The target is a MazG-like family protein.

Target sequence: MSMYKGDFDITKTIRIIERLKSQLLSNVSALFSNMAEGNTGDNNENIDILADIIILSYLLSDRLGVSNEALDVKLINKLRLASLQDAENSEWVQEILTLSKHLNKSRQI

Starting minibinder sequence: SRAEQVRRDWSNPPKRERLARFLDEQERESEEIIANSSSGDDRDVAEILLSLVRAVKAALAAFVAS

Computed backbone of the complex, before any changes:
């Protein structure tokens, strides 16, 4: 069989998915542990953790059969729907719209 | 690695106890929002947070049991 990156060893794929799940949980656990210590302000570690969570989410999504492009479209659609469901909450809706605008601009969808 | 950081922090009893208290507080606050919220968005956010808090609580319990 070819040695291309798409070579699927089912056992190796399962191990990679388990590793990605463990890493995702560890990052959320670290974030909450930092918050419990009161490190919520000017903490570059929280930025690193949040970035890792986003990266791990995309890597896991890909392994589960959801392409990066499909996940991006899903994110934008979920934000659009959220902004329509809360007509009375102007602050939350504005935060959602700001994030949606940011993601559209960054991903040019 | 992040896993090593977590193991070090959770092996420290004062840090572990503060985390447990923080998680209990977050769980209680999220449950109150879910029970009392008149807004679907507030409830949706609280449900996501509650599931994450419970995942970390389960991980902490497993760590303590090991």
């Amino acid at each position: 069989m070819s040695m291309y990156k798409g070579d699927f060893d089912i056992t190796k794929t399962i191990r990679i998915i388990e590793r990605l799940k463990s890493q995702l949980l560890s990052n959320v656990s670290a974030l909450f542990s930092n918050m419990a210590e009161g490190n919520t302000g000017d903490n570059n570690e929280n930025i690193d953790i949040l970035a890792d969570i986003i990266i791990l989410s995309y890597l896991l999504s890909d392994r589960l059969g959801v392409s990066n492009e499909a996940l991006d479209v899903k994110l934008i659609n979920k934000l659009r729907l959220a902004s329509l469901q809360d007509a009375e909450n102007s602050e939350w809706v504005q935060e959602i719209l700001t994030l949606s605008k940011h993601l559209n601009k960054s991903r040019q969808i | 690695s992040r896993a090593e950081q977590v193991r070090r922090d959770w092996s420290n009893p004062p840090k572990r106890e503060r985390l447990a208290r923080f998680l209990d507080e977050q769980e209680r606050e999220s449950e109150e929002i879910i029970a009392n919220s008149s807004s679907g968005d507030d409830r949706d956010v609280a449900e996501i947070l509650l599931s994450l808090v419970r995942a970390v609580k389960a991980a902490l319990a497993a760590f303590v049991a090991s």

All structures and effects on binding described here are computed predictions, not laboratory measurements.

## Variant 1: D44->F

In the starting design, the first parent, D44 lies on binder helix 3 and only grazes target Q85. With D44->F, predicted binding is stronger. The new ring rests against target K78, L79 and A82, probably covering nonpolar surface that a short, charged side chain cannot use. Binder Q5 loses its hydrogen bond to target E45, and binder L19 its contact with target S33. The mutation is carried forward.

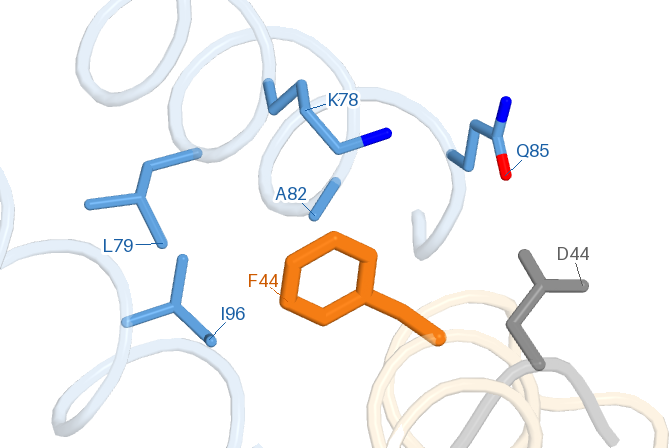
D44->F, with the old side chain in gray, the new one in orange, and target K78, L79, A82, Q85 and I96 in blue. Each close-up shows one of several predicted models, with close polar atoms joined by dashes; the discussion ignores those that don't recur across predictions.

## Variant 2: R18->S

R18, on binder helix 2, forms a salt bridge with target E37. The R18->S variant comes out far behind the parent in the prediction. It cannot be placed reliably on the target, so its contacts are unknown. Serine has neither the charge nor the reach of arginine, which suggests that the pairing with E37 is an important anchor.

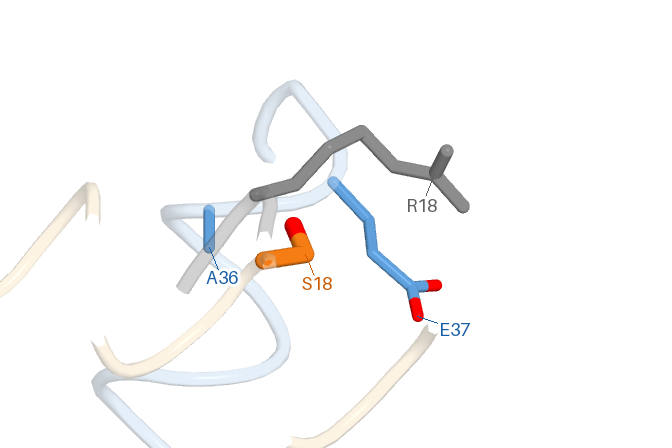
R18->S beside target A36 and E37.

## Variant 3: R2->M

On binder helix 1, R2 lies against target S26, N27 and I49, hydrogen bonds to N27 and forms a salt bridge with D52. R2->M is predicted to weaken binding, and the bound arrangement becomes uncertain. Methionine is long and flexible, but probably cannot replace the polar interactions of the guanidinium group.

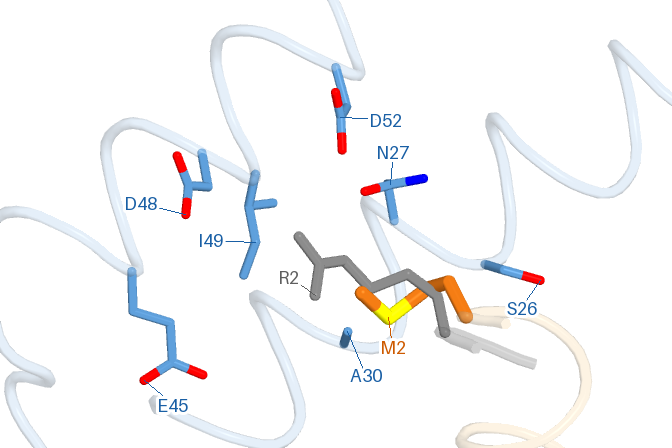
R2->M among target residues including S26, N27, I49 and D52.

## Variant 4: L19->A

L19->A shortens a side chain on binder helix 2 that contacts target F32 and A36. The variant is expected to be a much weaker binder than the parent, and no dependable complex emerges. Alanine likely leaves a gap over this hydrophobic patch.

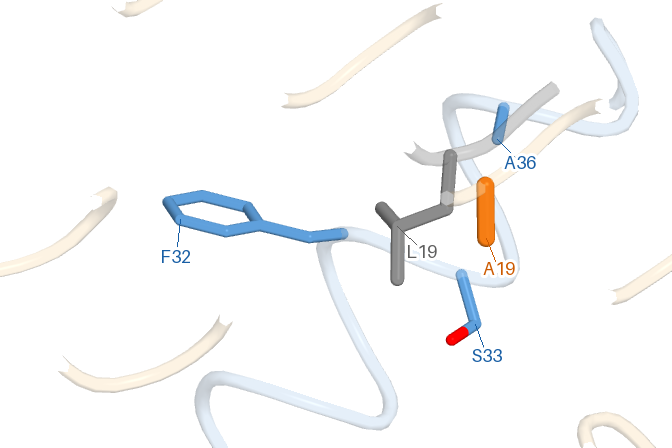
L19->A with target F32, S33 and A36.

## Variant 5: V6->A

V6, on binder helix 1, sits against target S29 and A30. Predicted binding is weaker after V6->A. Alanine only brushes target S26 and S29, and among other shifts, the hydrogen bond from binder W10 moves from target S33 to S29. The valine methyl groups appear to fill space between the helices that alanine leaves open.

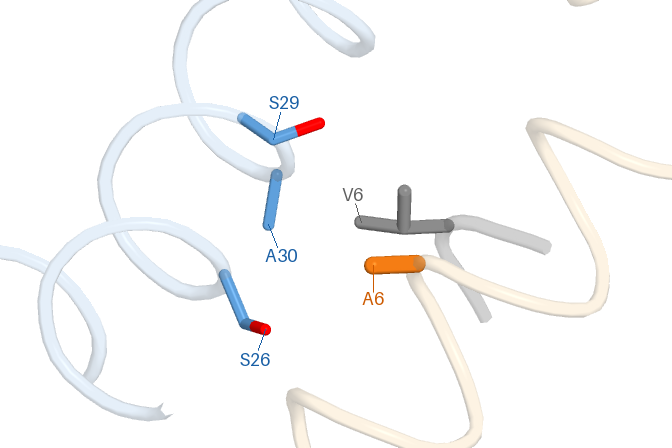
V6->A near target S26, S29 and A30.

## Variant 6: V56->T

V56, on binder helix 3, touches target V28, S29 and F32. V56->T, which swaps a methyl for a hydroxyl, is predicted to be damaging. Threonine still meets S29 and F32 but loses V28. Because the two side chains are similar in shape, the likely cost is a polar group in a mostly nonpolar site.

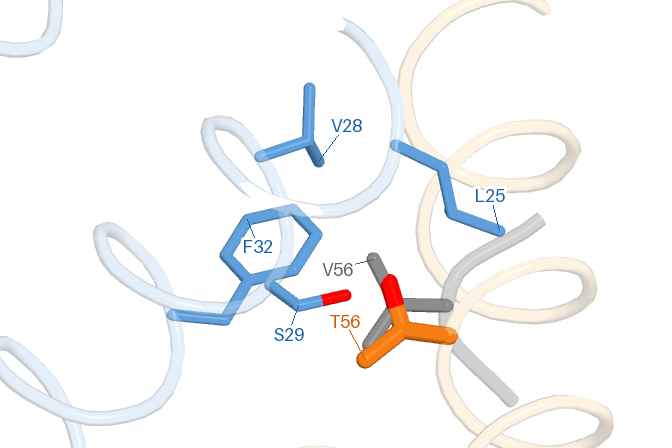
V56->T with target L25, V28, S29 and F32.

## Variant 7: F22->A

The ring of F22, on binder helix 2, lies against target F32, M35 and A36. F22->A is predicted to weaken binding greatly. The variant has no well-defined position on the target, plausibly because removing the ring hollows out the hydrophobic center of the interface.

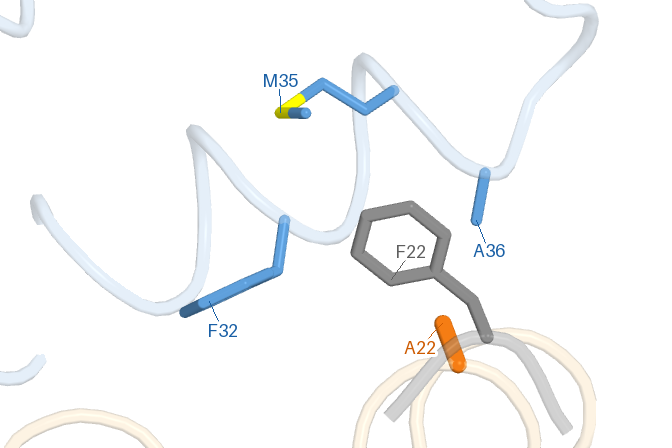
F22->A beside target F32, M35 and A36.

## Variant 8: S39->R

S39, in the binder loop before helix 3, hydrogen bonds to target D86. S39->R is predicted to be tolerated, leaving binding about level with the parent. Arginine makes only marginal contact with D86 and forms no salt bridge, so the serine hydrogen bond seems dispensable and the positive charge appears to add little. The parent keeps S39.

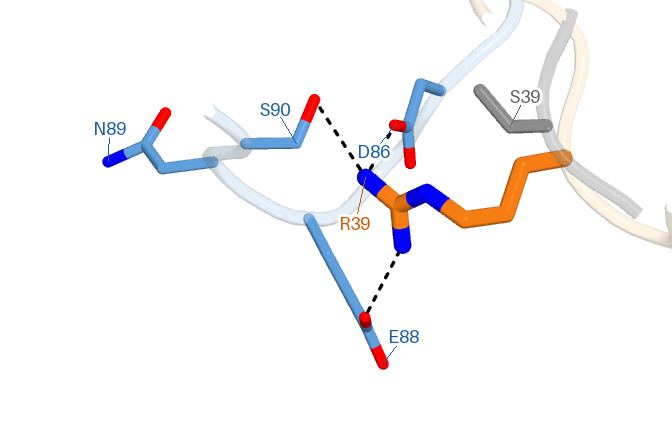
S39->R near target D86, E88, N89 and S90.

## Variant 9: A3->T

A3, on binder helix 1, makes only slight contact with target S26. A3->T comes out behind in the prediction. Threonine gains a hydrogen bond to S26, while binder W10 trades its bond to target S33 for one to S29. These contacts do not readily explain the result, although threonine's lower helix propensity may contribute.

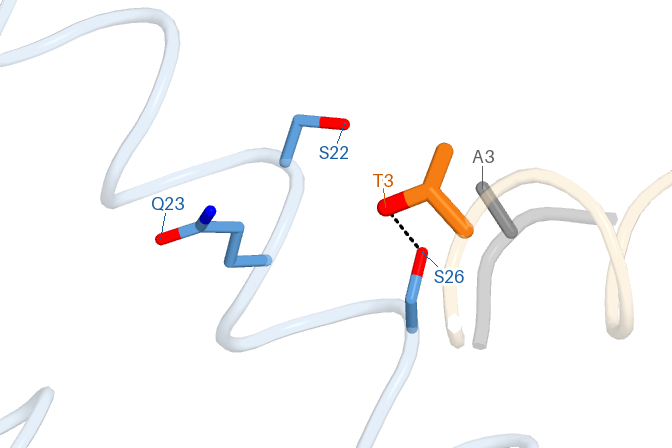
A3->T with target S22, Q23 and S26.

## Variant 10: S39->D

S39->D replaces the binder loop serine that hydrogen bonds to target D86. This variant is expected to be a weaker binder than the parent. Its new carboxylate sits close to that of D86, and repulsion probably outweighs an added hydrogen bond between binder D41 and target W92. Since arginine is tolerated here, negative charge is a likelier cause than loss of the hydroxyl.

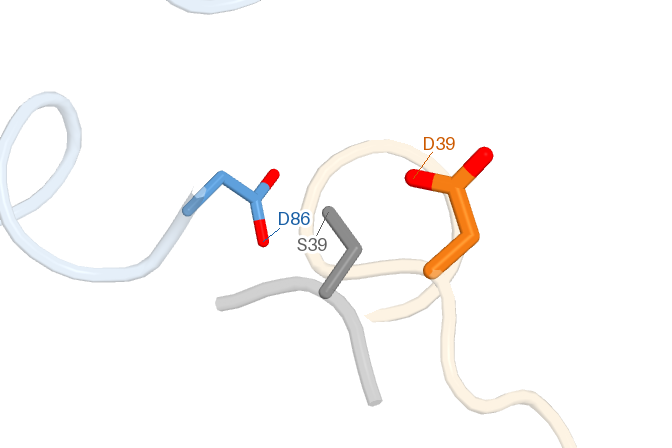
S39->D beside target D86.

## Variant 11: F22->I

F22->I puts a branched aliphatic residue in place of the binder helix 2 ring that contacts target F32, M35 and A36. Predicted binding is far weaker, and no trustworthy binding geometry results. Taken with the alanine variant, this suggests that hydrophobicity alone is insufficient and that the site favors the size and flat shape of phenylalanine.

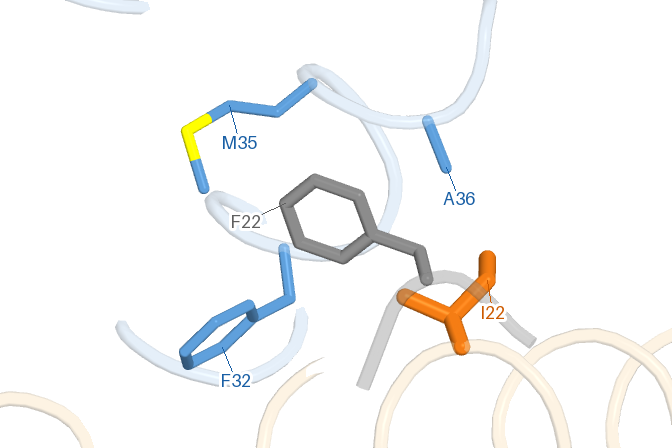
F22->I with target F32, M35 and A36.

## Variant 12: D41->H

Near the start of binder helix 3, D41 lies close to the like-charged target D86. It also touches target W92 and V93, with backbone-mediated hydrogen bonds to both. D41->H leaves predicted binding essentially unchanged. Histidine stays against W92 and makes a backbone hydrogen bond to D86, but loses V93 and the bond to W92. Relief of repulsion may roughly offset these losses, and the mutation is not kept.

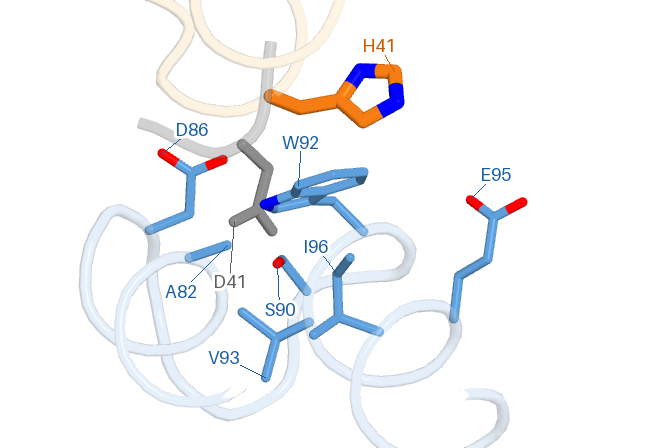
D41->H among target residues including D86, W92 and V93.

## Variant 13: D42->Y

D42, on binder helix 3, scarcely reaches target W92. The D42->Y variant comes out far ahead in the prediction. Tyrosine settles against W92, and the gain plausibly comes from a longer side chain covering more of the indole. The new parent carries both F44 and Y42.

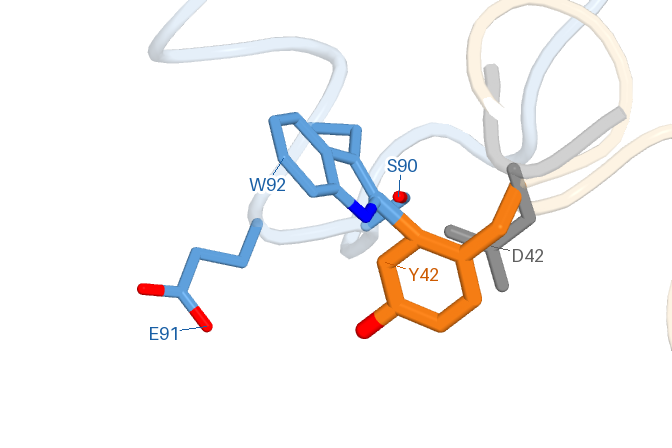
D42->Y near target S90, E91 and W92.

## Variant 14: R2->Q

In this parent, R2 on binder helix 1 touches target S26, N27 and I49 and hydrogen bonds to N27. R2->Q is predicted to be severely damaging. Glutamine retains only a packing contact with N27. Binder W10 also loses its hydrogen bond to target S33, and binder L19 its contact with target A36. As neither methionine nor glutamine substitutes, the site seems to need arginine's combination of length, charge and hydrogen bond donors.

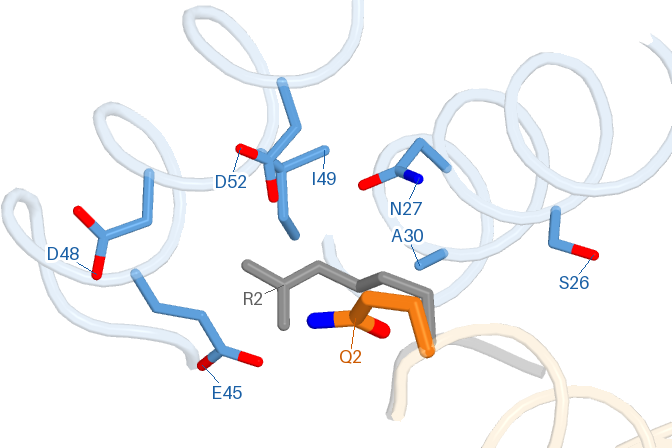
R2->Q among target residues including S26, N27, I49 and D52.

## Variant 15: D41->S

With Y42 beside it on binder helix 3, D41 makes only glancing contact with target D86. D41->S is predicted to strengthen binding. Serine hydrogen bonds to the backbone of target A82, bonds to D86 through both side chain and backbone, and touches W92. Binder S39 regains its bond to D86, while binder W10 shifts its bond from target S33 to S29 and packs less closely.

A small, neutral donor probably fits beside D86 better than a carboxylate. Histidine also removes the negative charge yet gives no gain, so size and geometry may matter too, although its parent differs. S41 is carried forward.

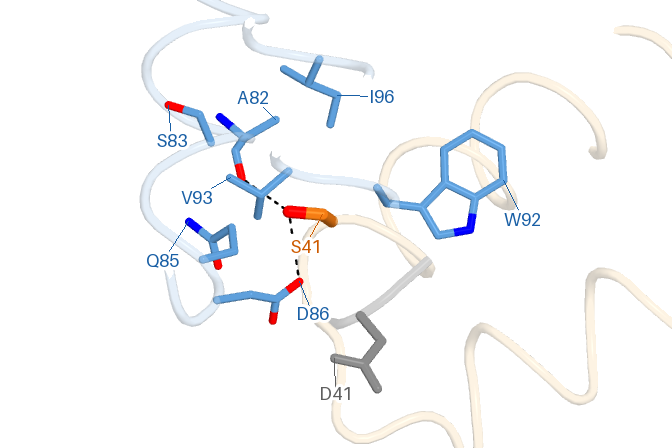
D41->S, with the old binder laid onto the new pose, near target residues including A82, D86 and W92.

## Variant 16: Y42->E

Y42, on binder helix 3, rests on target W92. With Y42->E, predicted binding is about the same as the parent's. Glutamate also lies against W92, presumably through its methylene groups. At least with S41 present, an aromatic ring appears unnecessary, and reaching farther than aspartate may be what counts. The parent keeps Y42.

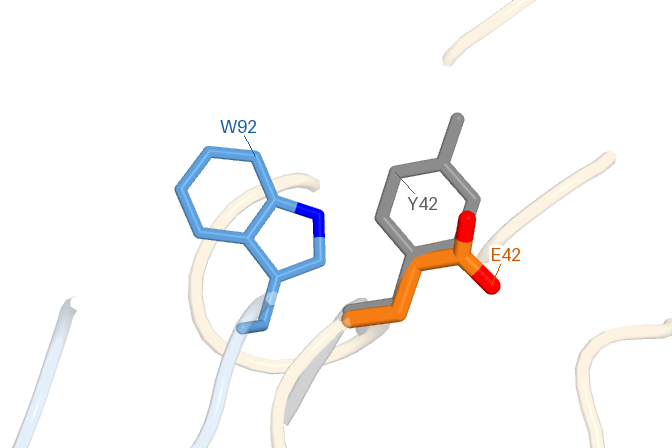
Y42->E beside target W92.

## Final design and target preferences

The best design overall is variant 15, which combines D41->S, D42->Y and D44->F. It is expected to be a much stronger binder than the starting design, and its interface is predicted with confidence.

Final sequence: SRAEQVRRDWSNPPKRERLARFLDEQERESEEIIANSSSGSYRFVAEILLSLVRAVKAALAAFVAS

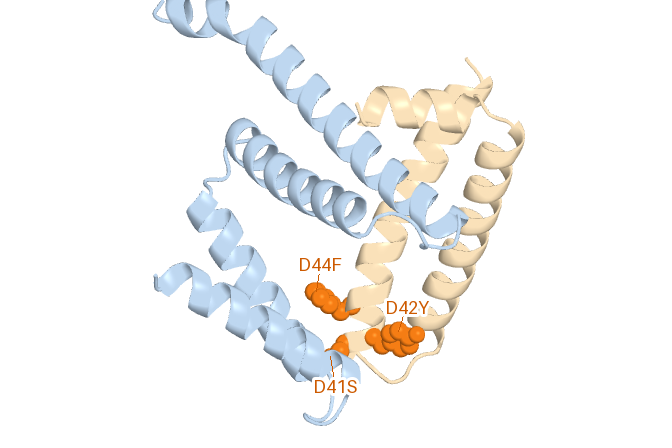
The final complex, with the target in pale blue, the binder in pale orange, and the changed side chains S41, Y42 and F44 as orange spheres.

The predictions favor a hydrophobic center around target F32, with phenylalanine at binder position 22, a leucine-sized residue at 19 and nonpolar valine at 56. Binder L23, L49, L52 and V53 also contact F32, though no variant tests them. Around this center, the predictions favor arginine at binder position 2, facing target N27 and D52, arginine at 18, facing target E37, and valine at 6 for close packing.

Near target A82, D86 and W92, the preferred binder has a small hydrogen bond donor at 41, a side chain long enough to reach W92 at 42, and a large hydrophobic residue at 44. Position 39 accepts serine or arginine. The predictions disfavor aspartate at 39, 41, 42 and 44, smaller side chains at 6, 19 and 22, threonine at 3 or 56, and the loss of either anchoring arginine.